Fitting a nanobody to an ArnR1-like winged helix protein

How does a binder cover nonpolar side chains without leaving their charged neighbours stripped of water and unpaired? That is the problem at this largely helical site, where tryptophan, methionines and leucines lie among glutamates, arginines and lysine. The target is an ArnR1-like winged helix-turn-helix domain-containing protein from unclassified Nitrososphaerota, and the binder is a 125-residue nanobody. All structures and outcomes here are computed, not measured.

Target sequence: MKDKKLKIHQEPNTKQIIHKKRQPKRIDLSIISRLLQSLYYNSGIKKTKIAIKCNLSYDKCVLYLNWLEMMELIERQKDEDGFETIVLSQRGSELYKRKLGDN

Starting binder: QVQLQESGGGLVQAGGSLRLSCTTSGFTFSNIVLSWFRQAPGEEREFVGAIARRTGKTYYADSVKGRFTISRDNAKNTFYLQMNSLKTEDTAVYYCAAQALYTSSSGYAVLDEYWGQGTQVTVSS

Predicted complex (target, then binder):
């Protein structure tokens, strides 16, 4: 995860920005759903392609993939050229197939 | 009922070390991500690092990588943030958090998030 930096742009007006800043510090379930769906139908693709398919910046995509790995919903592999590719784990496939994909 | 409680915050000189603890209780889920976040006054809450409770896999924000270490002791239901080589920019309220993802009976993915109350860390120069 990249050091904060305002990973989402925020209003620069320092005087009242505090009440207008919605911190994107929570895991967005819609992003999780898009990631799991993309991986369910497109196994073994690279992180850059996942980011494109899910309309995420690369940094945000990496953050979510790290989180999904900690949840044991994805696994990391290497292709023949040594580039990292991502697949759903058995648990991730079961989560998507049984319930998450239901909507 | 899930509860998280931080401890170990305080005042420390730059270059120093401090260890935070987060005691957890009431979890019924096996796949839980345990995380540390921090928030300085007037700033957005920032991810610091996380550990998978079951496997011990960790991830860190770039700003703390190499200086901070997360560990857990599942027998004590506690996980830790060891902070070394502290800088004044590490001054913040530190929060522990826990996250679990599962499907509801209606088929929606549900993310349960639990937060502690926070503990102040102040790094003086």
């Amino acid at each position: 995860m990249k050091d904060k930096k305002l990973k989402i742009h925020q209003e620069p007006n320092t005087k009242q920005i505090i009440h207008k800043k919605r911190q994107p510090k929570r895991i967005d379930l819609s992003i999780i759903s898009r990631l799991l769906q993309s991986l369910y139908y497109n196994s073994g693709i690279k992180k850059t392609k996942i980011a494109i398919k899910c309309n995420l910046s690369y940094d945000k995509c990496v953050l979510y993939l790290n989180w999904l790995e900690m949840m044991e919903l994805i696994e990391r592999q290497k292709d023949e050229d040594g580039f990292e590719t991502i697949v759903l784990s058995q648990r991730g496939s079961e989560l998507y197939k049984r319930k998450l994909g239901d909507n | 009922q899930v509860q998280l409680q931080e401890s170990g915050g305080g005042l420390v000189q730059a270059g120093g070390s401090l260890r935070l603890s987060c005691t957890t209780s009431g979890f019924t889920f096996s796949n839980i991500v345990l995380s540390w976040f921090r928030q300085a006054p007037g700033e957005e809450r920032e991810f610091v690092g996380a550990i998978a409770r079951r496997t011990g896999k960790t991830y860190y924000a770039d700003s703390v990588k190499g200086r901070f270490t997360i560990s857990r002791d599942n027998a004590k239901n506690t996980f830790y943030l060891q902070m070394n080589s502290l800088k004044t920019e590490d001054t913040a309220v530190y929060y522990c958090a826990a996250q679990a993802l599962y499907t509801s009976s209606s088929g929606y993915a549900v993310l349960d998030e639990y937060w502690g109350q926070g503990t102040q860390v102040t790094v003086s120069s």

Residues are numbered sequentially along each chain, not by an antibody scheme. Every swap is in one of the binder's three binding loops, CDR1 to CDR3. Each candidate is built from and compared with the working design, the best so far, and its swaps are kept only if it replaces that design.

1. Q: Binder Asn31 (CDR1) hydrogen-bonds to target Glu72 and rests against Arg91, while binder Glu113 (CDR3) contacts target Arg26. Do N31F and E113I make the binder stick better? A: No, predicted binding is far worse. No reliable pose emerges, so there are no new contacts to inspect. Removing two polar groups beside charged residues may be the cost.

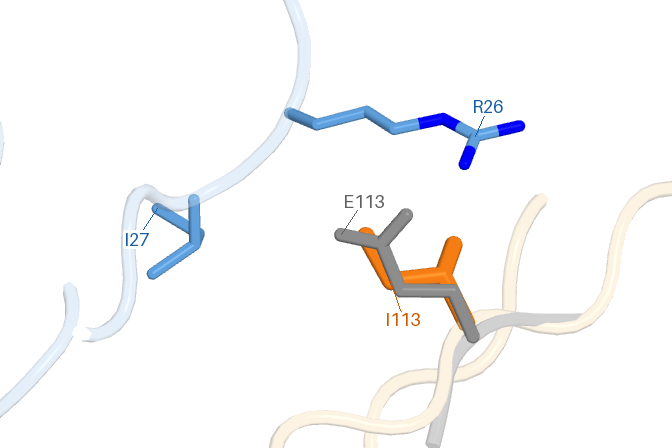
E113I laid onto the earlier pose near target Arg26 and Ile27, with the old side chain gray, the new one orange and target residues blue. In every panel, a dashed line is a polar contact in that particular model; the discussion ignores those that don't recur across predictions.

2. Q: Binder Tyr59 (CDR2) lies against target Asn66 and Met70 and hydrogen-bonds to Glu69 and Arg76. Binder Gln99 (CDR3) touches and hydrogen-bonds to target Trp67. What is the verdict on Y59E with Q99G: tighter, looser or the same? A: Far looser in the prediction, with no dependable pose. Glutamate probably brings repulsion near target Glu69, and glycine has no side chain to offer Trp67. Either could be responsible.

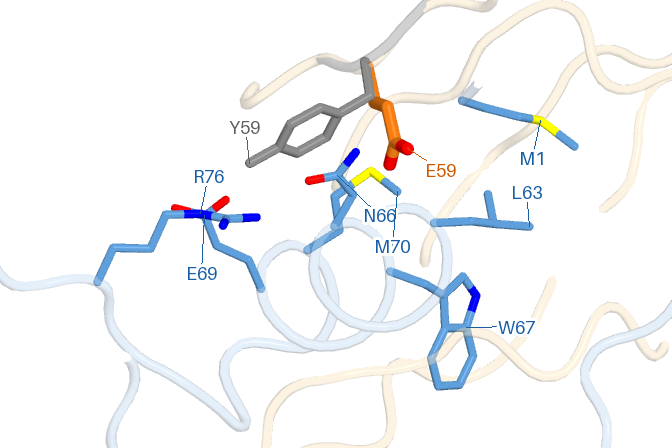
Y59E laid onto the earlier pose, with target residues including Asn66, Glu69, Met70 and Arg76.

3. Q: In CDR3, Tyr108 grazes target Lys99, and Glu113 contacts target Arg26. Could Y108W and E113D give a tighter hold? A: No, the modelled hold stays similar, and the starting design remains. In a shifted pose, the tryptophan reaches target Lys7, Ile8 and His9, while the shorter aspartate has no lasting partner. Gain and loss may cancel.

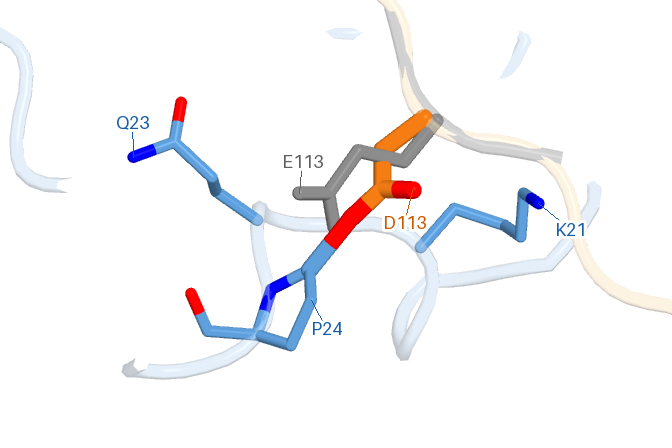
E113D near target Lys21, Gln23 and Pro24, with the old binder overlaid on the new pose.

4. Q: Binder Asn31 bonds to target Glu72 and touches Arg91; binder Tyr108 only brushes target Lys99. What is the binding outcome of N31V with Y108T? A: A predicted reduction. The binder shifts, the valine meets target Met71, and the threonine finds no stable contact. Binder Tyr59 also loses its hydrogen bond to target Glu69. One new nonpolar contact apparently cannot repay two lost hydrogen bonds.

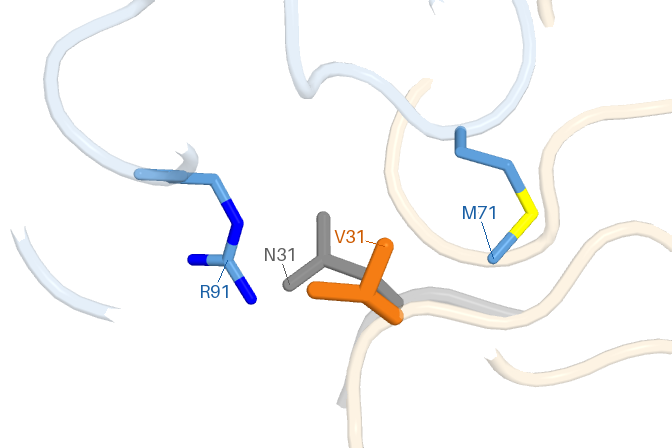
N31V near target Met71 and Arg91, overlaid in the new pose.

5. Q: Binder Ile32 (CDR1) has no lasting target contact, and binder Tyr108 skims target Lys99. Would I32V with Y108R hurt the grip? A: No, it is predicted to improve it, and this becomes the working design. The pose moves, but the valine only grazes target Met71 and the arginine has no consistent partner. These contacts do not explain the gain.

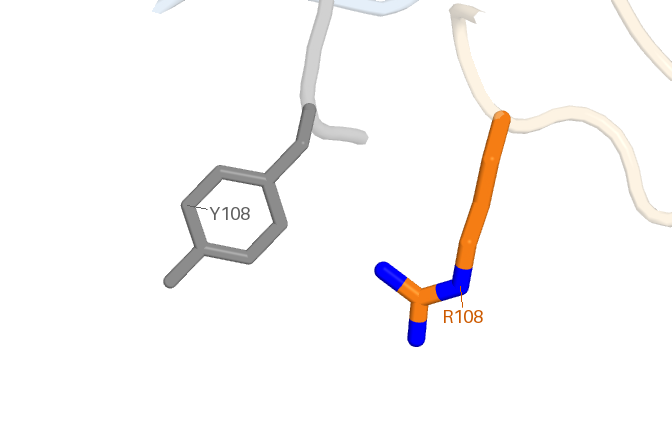
Y108R overlaid in the new pose, with no target residue close enough to draw.

6. Q: Binder Asn31 still meets target Glu72 and Arg91, and Ala109 (CDR3) touches target Leu100. With N31Y and A109L, would the binder hold more firmly? A: No, the computed hold is about as firm, so neither swap is kept. As the pose shifts, the tyrosine rests on target Arg91 without the Glu72 hydrogen bond. The leucine reaches target Ile32, Ser33, Leu95 and Lys99, and binder Thr103 meets target Arg98. The added packing may merely offset what is lost.

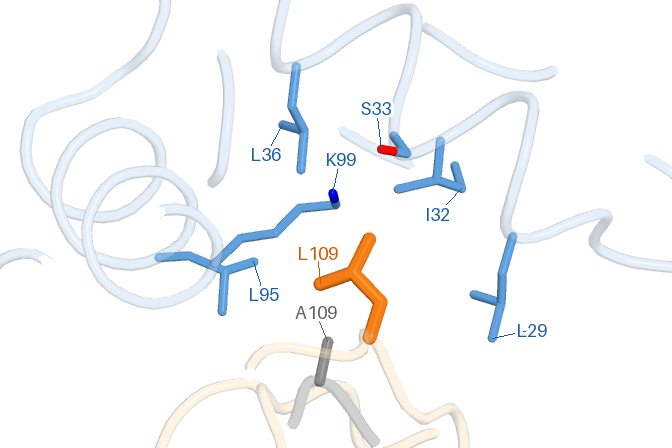
A109L overlaid in the new pose, with target residues including Ile32, Ser33, Leu95 and Lys99.

7. Q: Binder Asp112 (CDR3) has no regular partner, whereas binder Asn31 engages target Glu72 and Arg91. Do N31Y and D112E make the binder stick better? A: Yes, predicted binding improves, and both swaps join the working design. The binder resettles with the tyrosine against target Glu72 and Arg91, and its Leu101 gains contact with target Met71. The new glutamate stays unengaged. Broad packing by the ring may help, but N31Y also appears in candidate 6, so it cannot take sole credit.

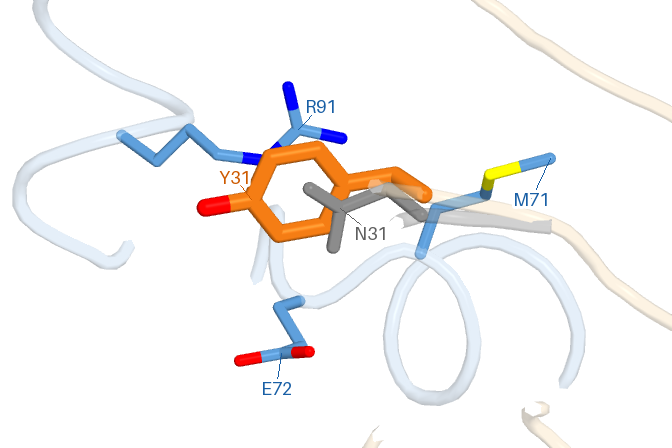
N31Y near target Met71, Glu72 and Arg91, overlaid in the new pose.

8. Q: Binder Tyr31 covers target Glu72 and Arg91, Lys57 (CDR2) brushes target Glu69 and Met70, and Ala100 (CDR3) grazes target Met71. Are Y31R, K57H and A100I together tighter, looser or the same? A: Looser, by prediction. In a shifted pose, the arginine forms a salt bridge with target Glu72 but also sits against positively charged Arg91, which may cancel the benefit. The histidine contacts target Glu69, the isoleucine scarcely reaches target Met71, and binder Arg45 picks up target Pro24.

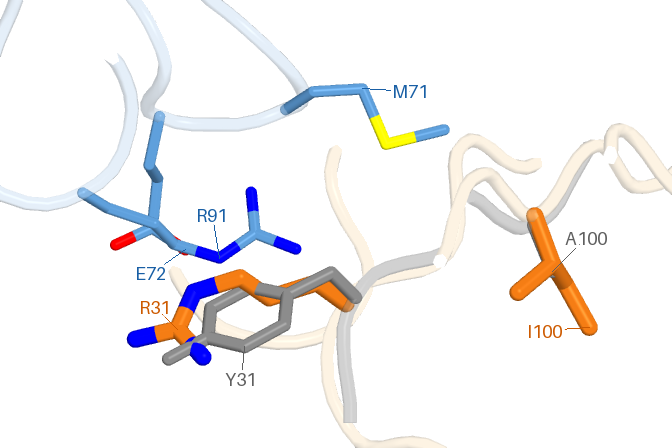
Y31R and A100I near target Met71, Glu72 and Arg91, overlaid in the new pose.

9. Q: Binder Val33 (CDR1) nestles against target Trp67, Met70 and Met71, while Thr103 (CDR3) skims target Leu95. Could V33L and T103S tighten the hold? A: No, the expected hold is looser. The leucine keeps both methionines but loses Trp67, and the serine meets target Lys99. As the binder moves, its Ala50 and Ala52 leave target Met70 and its Tyr59 leaves target Asn66, although its Phe47 and Ala52 gain target Gln23 and Glu72, respectively. Leucine's extra bulk may push CDR2 out of place.

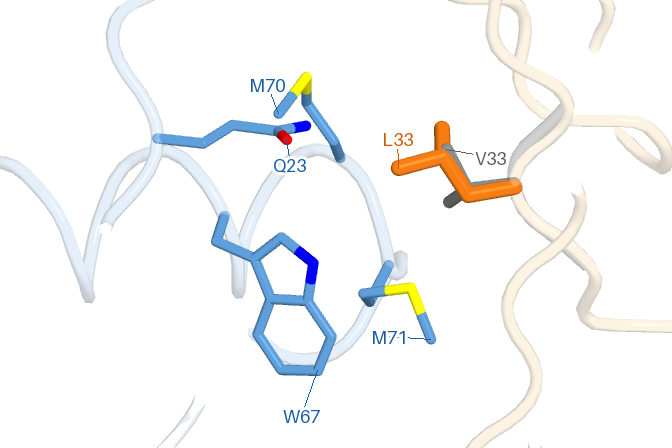
V33L near target Gln23, Trp67, Met70 and Met71, overlaid in the new pose.

10. Q: Binder Gln99 hydrogen-bonds to target Trp67, and binder Glu113 now forms a salt bridge with target Arg26. What is the outcome of Q99F with E113Q? A: A reduction in modelled binding. The pose shifts, placing the phenylalanine against target Ile27 and Trp67, while the new glutamine hydrogen-bonds to the backbone of Ile27. These contacts seem poor compensation for the original hydrogen bond and charge pair.

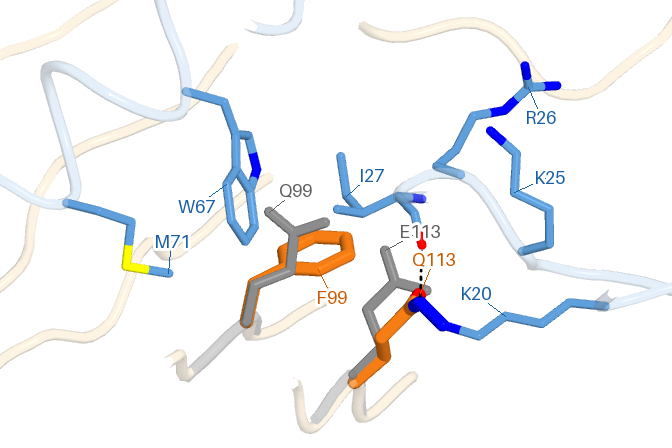
E113Q and Q99F overlaid in the new pose, with target residues including Arg26, Ile27 and Trp67.

11. Q: Binder Ala52 (CDR2) sits against target Met70, and Leu101 (CDR3) against target Trp67 and Met71. Would A52F with L101S hurt the grip? A: Yes, it greatly weakens predicted binding. The binder cannot be placed with confidence. Phenylalanine may crowd a space suited to a methyl group, while serine may leave the nonpolar patch uncovered.

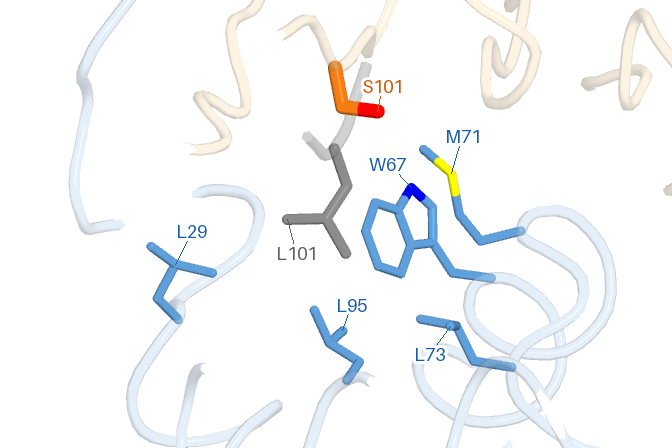
L101S laid onto the earlier pose, with target residues including Trp67, Met71 and Leu95.

12. Q: Binder Tyr31 lies on target Glu72 and Arg91, Arg54 (CDR2) forms a salt bridge with that same Glu72, and binder Ala109 grazes target Leu29. With Y31F, R54D and A109Q, would the binder hold more firmly? A: No, far less firmly in the model. It adopts a different pose, where the aspartate pairs with target Arg91 and the phenylalanine has no persistent contact. The glutamine only brushes target Leu29, Ser33, Leu36, Leu95 and Lys99. Reversing the charge plausibly draws the loop toward another partner at the expense of the overall fit.

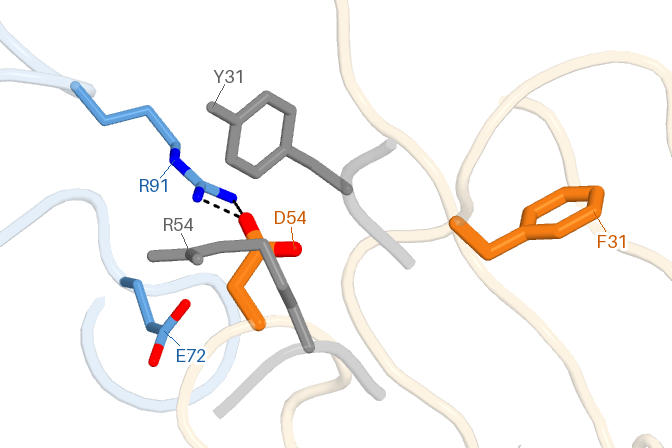
Y31F and R54D near target Glu72 and Arg91, overlaid in the new pose.

13. Q: Binder Arg54 pairs with target Glu72, while Tyr114 (CDR3) has no stable target contact. Do R54P and Y114H make the binder stick better? A: No, computed binding is much worse. Neither new residue engages the target steadily. In the shifted pose, binder Tyr59 loses its hydrogen bonds to target Glu69 and Arg76, and binder Leu101 leaves target Met71. Besides removing the salt bridge, proline may distort CDR2 by restricting its backbone.

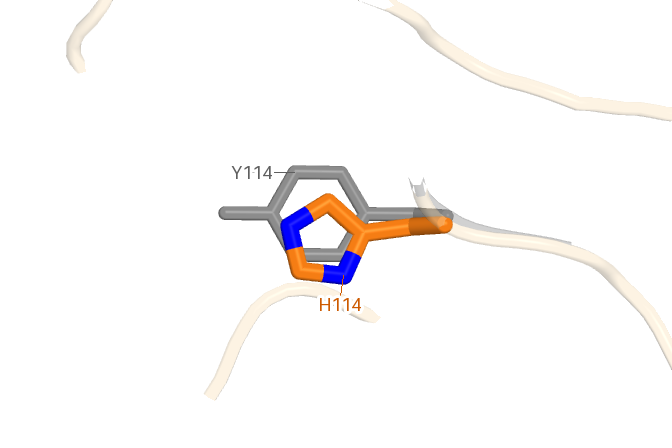
Y114H overlaid in the new pose, with no target residue near enough to show.

14. Q: Binder Arg54 pairs with target Glu72, binder Tyr59 spans target Asn66, Glu69, Met70 and Arg76, and binder Tyr114 is unengaged. What is the verdict on R54Y, Y59S and Y114W? A: Much looser predicted binding. The new tyrosine touches target Glu72 without a charge to pair, the serine keeps only target Met70, and the tryptophan finds no lasting partner. The binder shifts, its Lys57 gaining a salt bridge to target Glu69 and its Leu101 losing target Met71. The new bridge probably cannot replace CDR2's lost polar network.

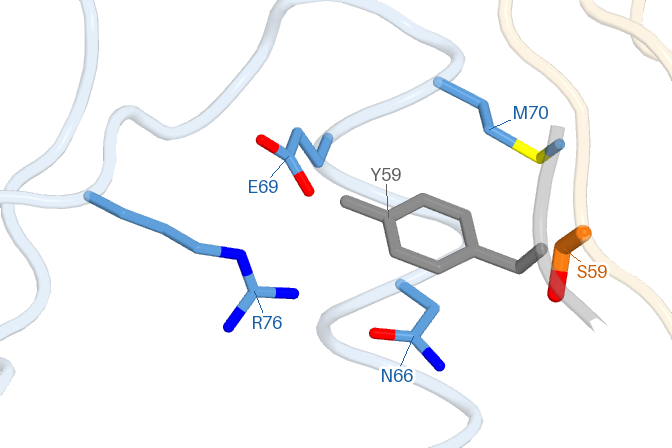
Y59S with target Asn66, Glu69, Met70 and Arg76.

15. Q: In CDR3, Gln99 hydrogen-bonds to target Trp67, Ala100 grazes target Met71, and Thr103 skims target Leu95. Could Q99S, A100S and T103I give a tighter hold? A: Yes, a tighter predicted hold, and all three enter the working design. Binder Ser99 keeps both the bond and the packing with Trp67, binder Ser100 brushes Trp67 and Met71, and the isoleucine lies against target Lys99. With the pose adjusted, binder Tyr31, Arg45 and Tyr59 gain packing on target Met71, Pro24 and Glu69, respectively, while binder Leu101 leaves target Trp67 and Met71. A shorter polar residue at 99 may allow closer seating, but no swap is tested alone.

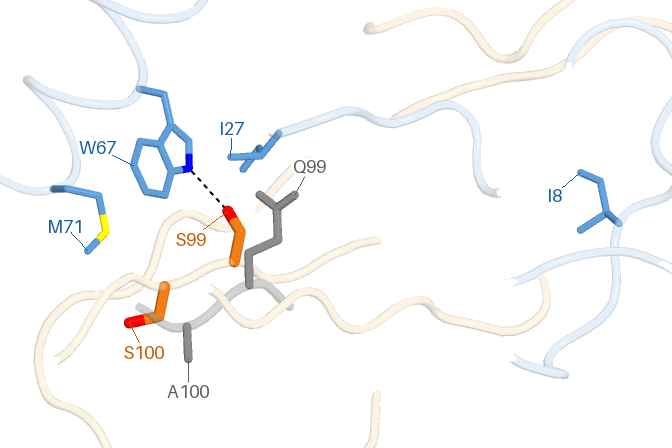
Q99S and A100S with target Ile8, Ile27, Trp67 and Met71.

16. Q: Binder Tyr31 covers target Met71, Glu72 and Arg91. In CDR3, Leu101 now touches target Leu95, and Leu111 fits against target Ile27, Leu29 and Trp67. What is the outcome of Y31V, L101Y and L111R? A: A large predicted reduction, with no trustworthy pose. Placing arginine's charge in a nonpolar cluster is a likely cause, though the lost ring at 31 or added bulk at 101 could contribute.

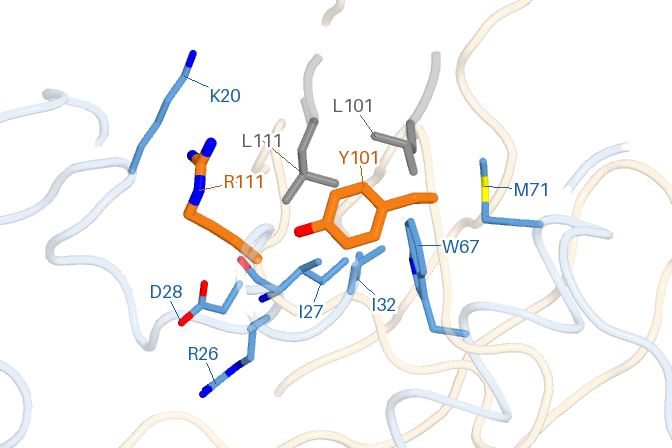
L101Y and L111R laid onto the earlier pose, with target residues including Ile27, Trp67 and Met71.

17. Q: Binder Leu101 touches target Leu95, binder Ala109 meets target Leu100, and binder Leu111 contacts target Ile27, Leu29 and Trp67. Would L101H, A109L and L111V hurt the grip? A: Yes, modelled binding weakens sharply. The histidine meets target Met71 and Leu73 and hydrogen-bonds to Arg91, the new leucine reaches target Leu95, and the valine keeps all three partners. However, the pose shifts, and binder framework residues Phe37 and Trp115 both lose target Arg26. Reasonable local contacts may come at the cost of packing elsewhere.

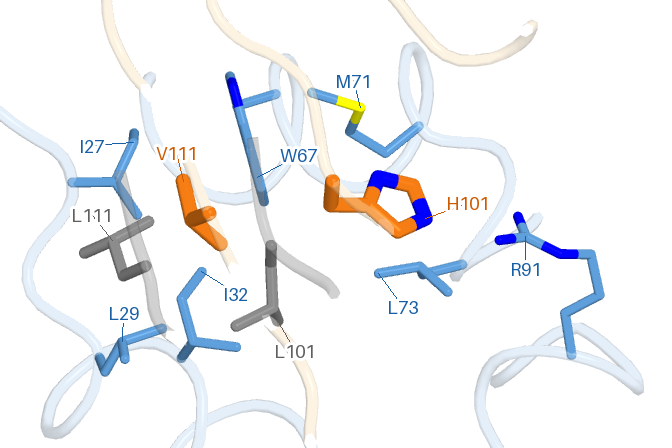
L111V and L101H with target residues including Ile27, Leu29, Trp67, Met71 and Arg91.

18. Q: Binder Val33 contacts target Trp67, Met70 and Met71, Gly107 (CDR3) grazes target Lys99, and binder Leu111 rests on target Ile27, Leu29 and Trp67. With V33Q, G107D and L111K, would the binder hold more firmly? A: No, it is predicted to hold far less firmly, and no convincing pose is found. Glutamine and lysine would probably have to shed water against nonpolar surfaces that offer little in return. The aspartate's share is unknown.

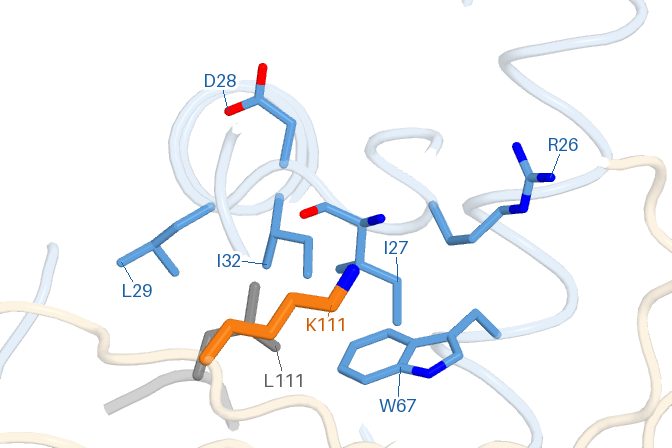
L111K laid onto the earlier pose, with target residues including Ile27, Leu29 and Trp67.

The best design overall is candidate 15, carrying N31Y, I32V, Q99S, A100S, T103I, Y108R and D112E. It is predicted to bind far better than the starting design, and its interface is modelled with confidence.

Final binder: QVQLQESGGGLVQAGGSLRLSCTTSGFTFSYVVLSWFRQAPGEEREFVGAIARRTGKTYYADSVKGRFTISRDNAKNTFYLQMNSLKTEDTAVYYCAASSLYISSSGRAVLEEYWGQGTQVTVSS

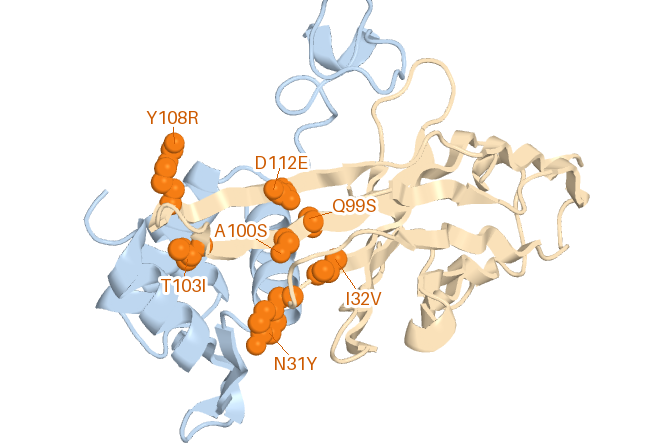
The whole final complex, with the target pale blue, the binder pale orange and side chains that differ from the start as orange spheres.

What does this target want from a binder? Since swaps always come in groups, preferences at single positions are inferences. The predictions favor closely fitted nonpolar side chains at the centre: binder Val33 against target Trp67, Met70 and Met71, binder Ala50 and Ala52 against target Met70, and binder Leu111 against target Ile27, Leu29 and Trp67. Binder Leu101, Ile103 and Ala109 extend the packing to target Leu95, Lys99 and Leu100, while framework Phe37 and Trp115 rest on target Arg26.

Around that centre, the predictions favor matched polar partners: a positive Arg54 for target Glu72, Tyr59 for target Glu69 and Arg76, and a hydrogen-bonding residue such as serine at binder position 99 for target Trp67. At binder position 31, uncharged tyrosine spans the target's oppositely charged Glu72 and Arg91.

They disfavor designs that put positive charge at binder position 31 or 111, enlarge 33 or 52, replace Leu101 with a more polar residue, or give up the polar bonds at 54, 59 or 99. New contacts appear most useful when the nonpolar core and those bonds stay in place.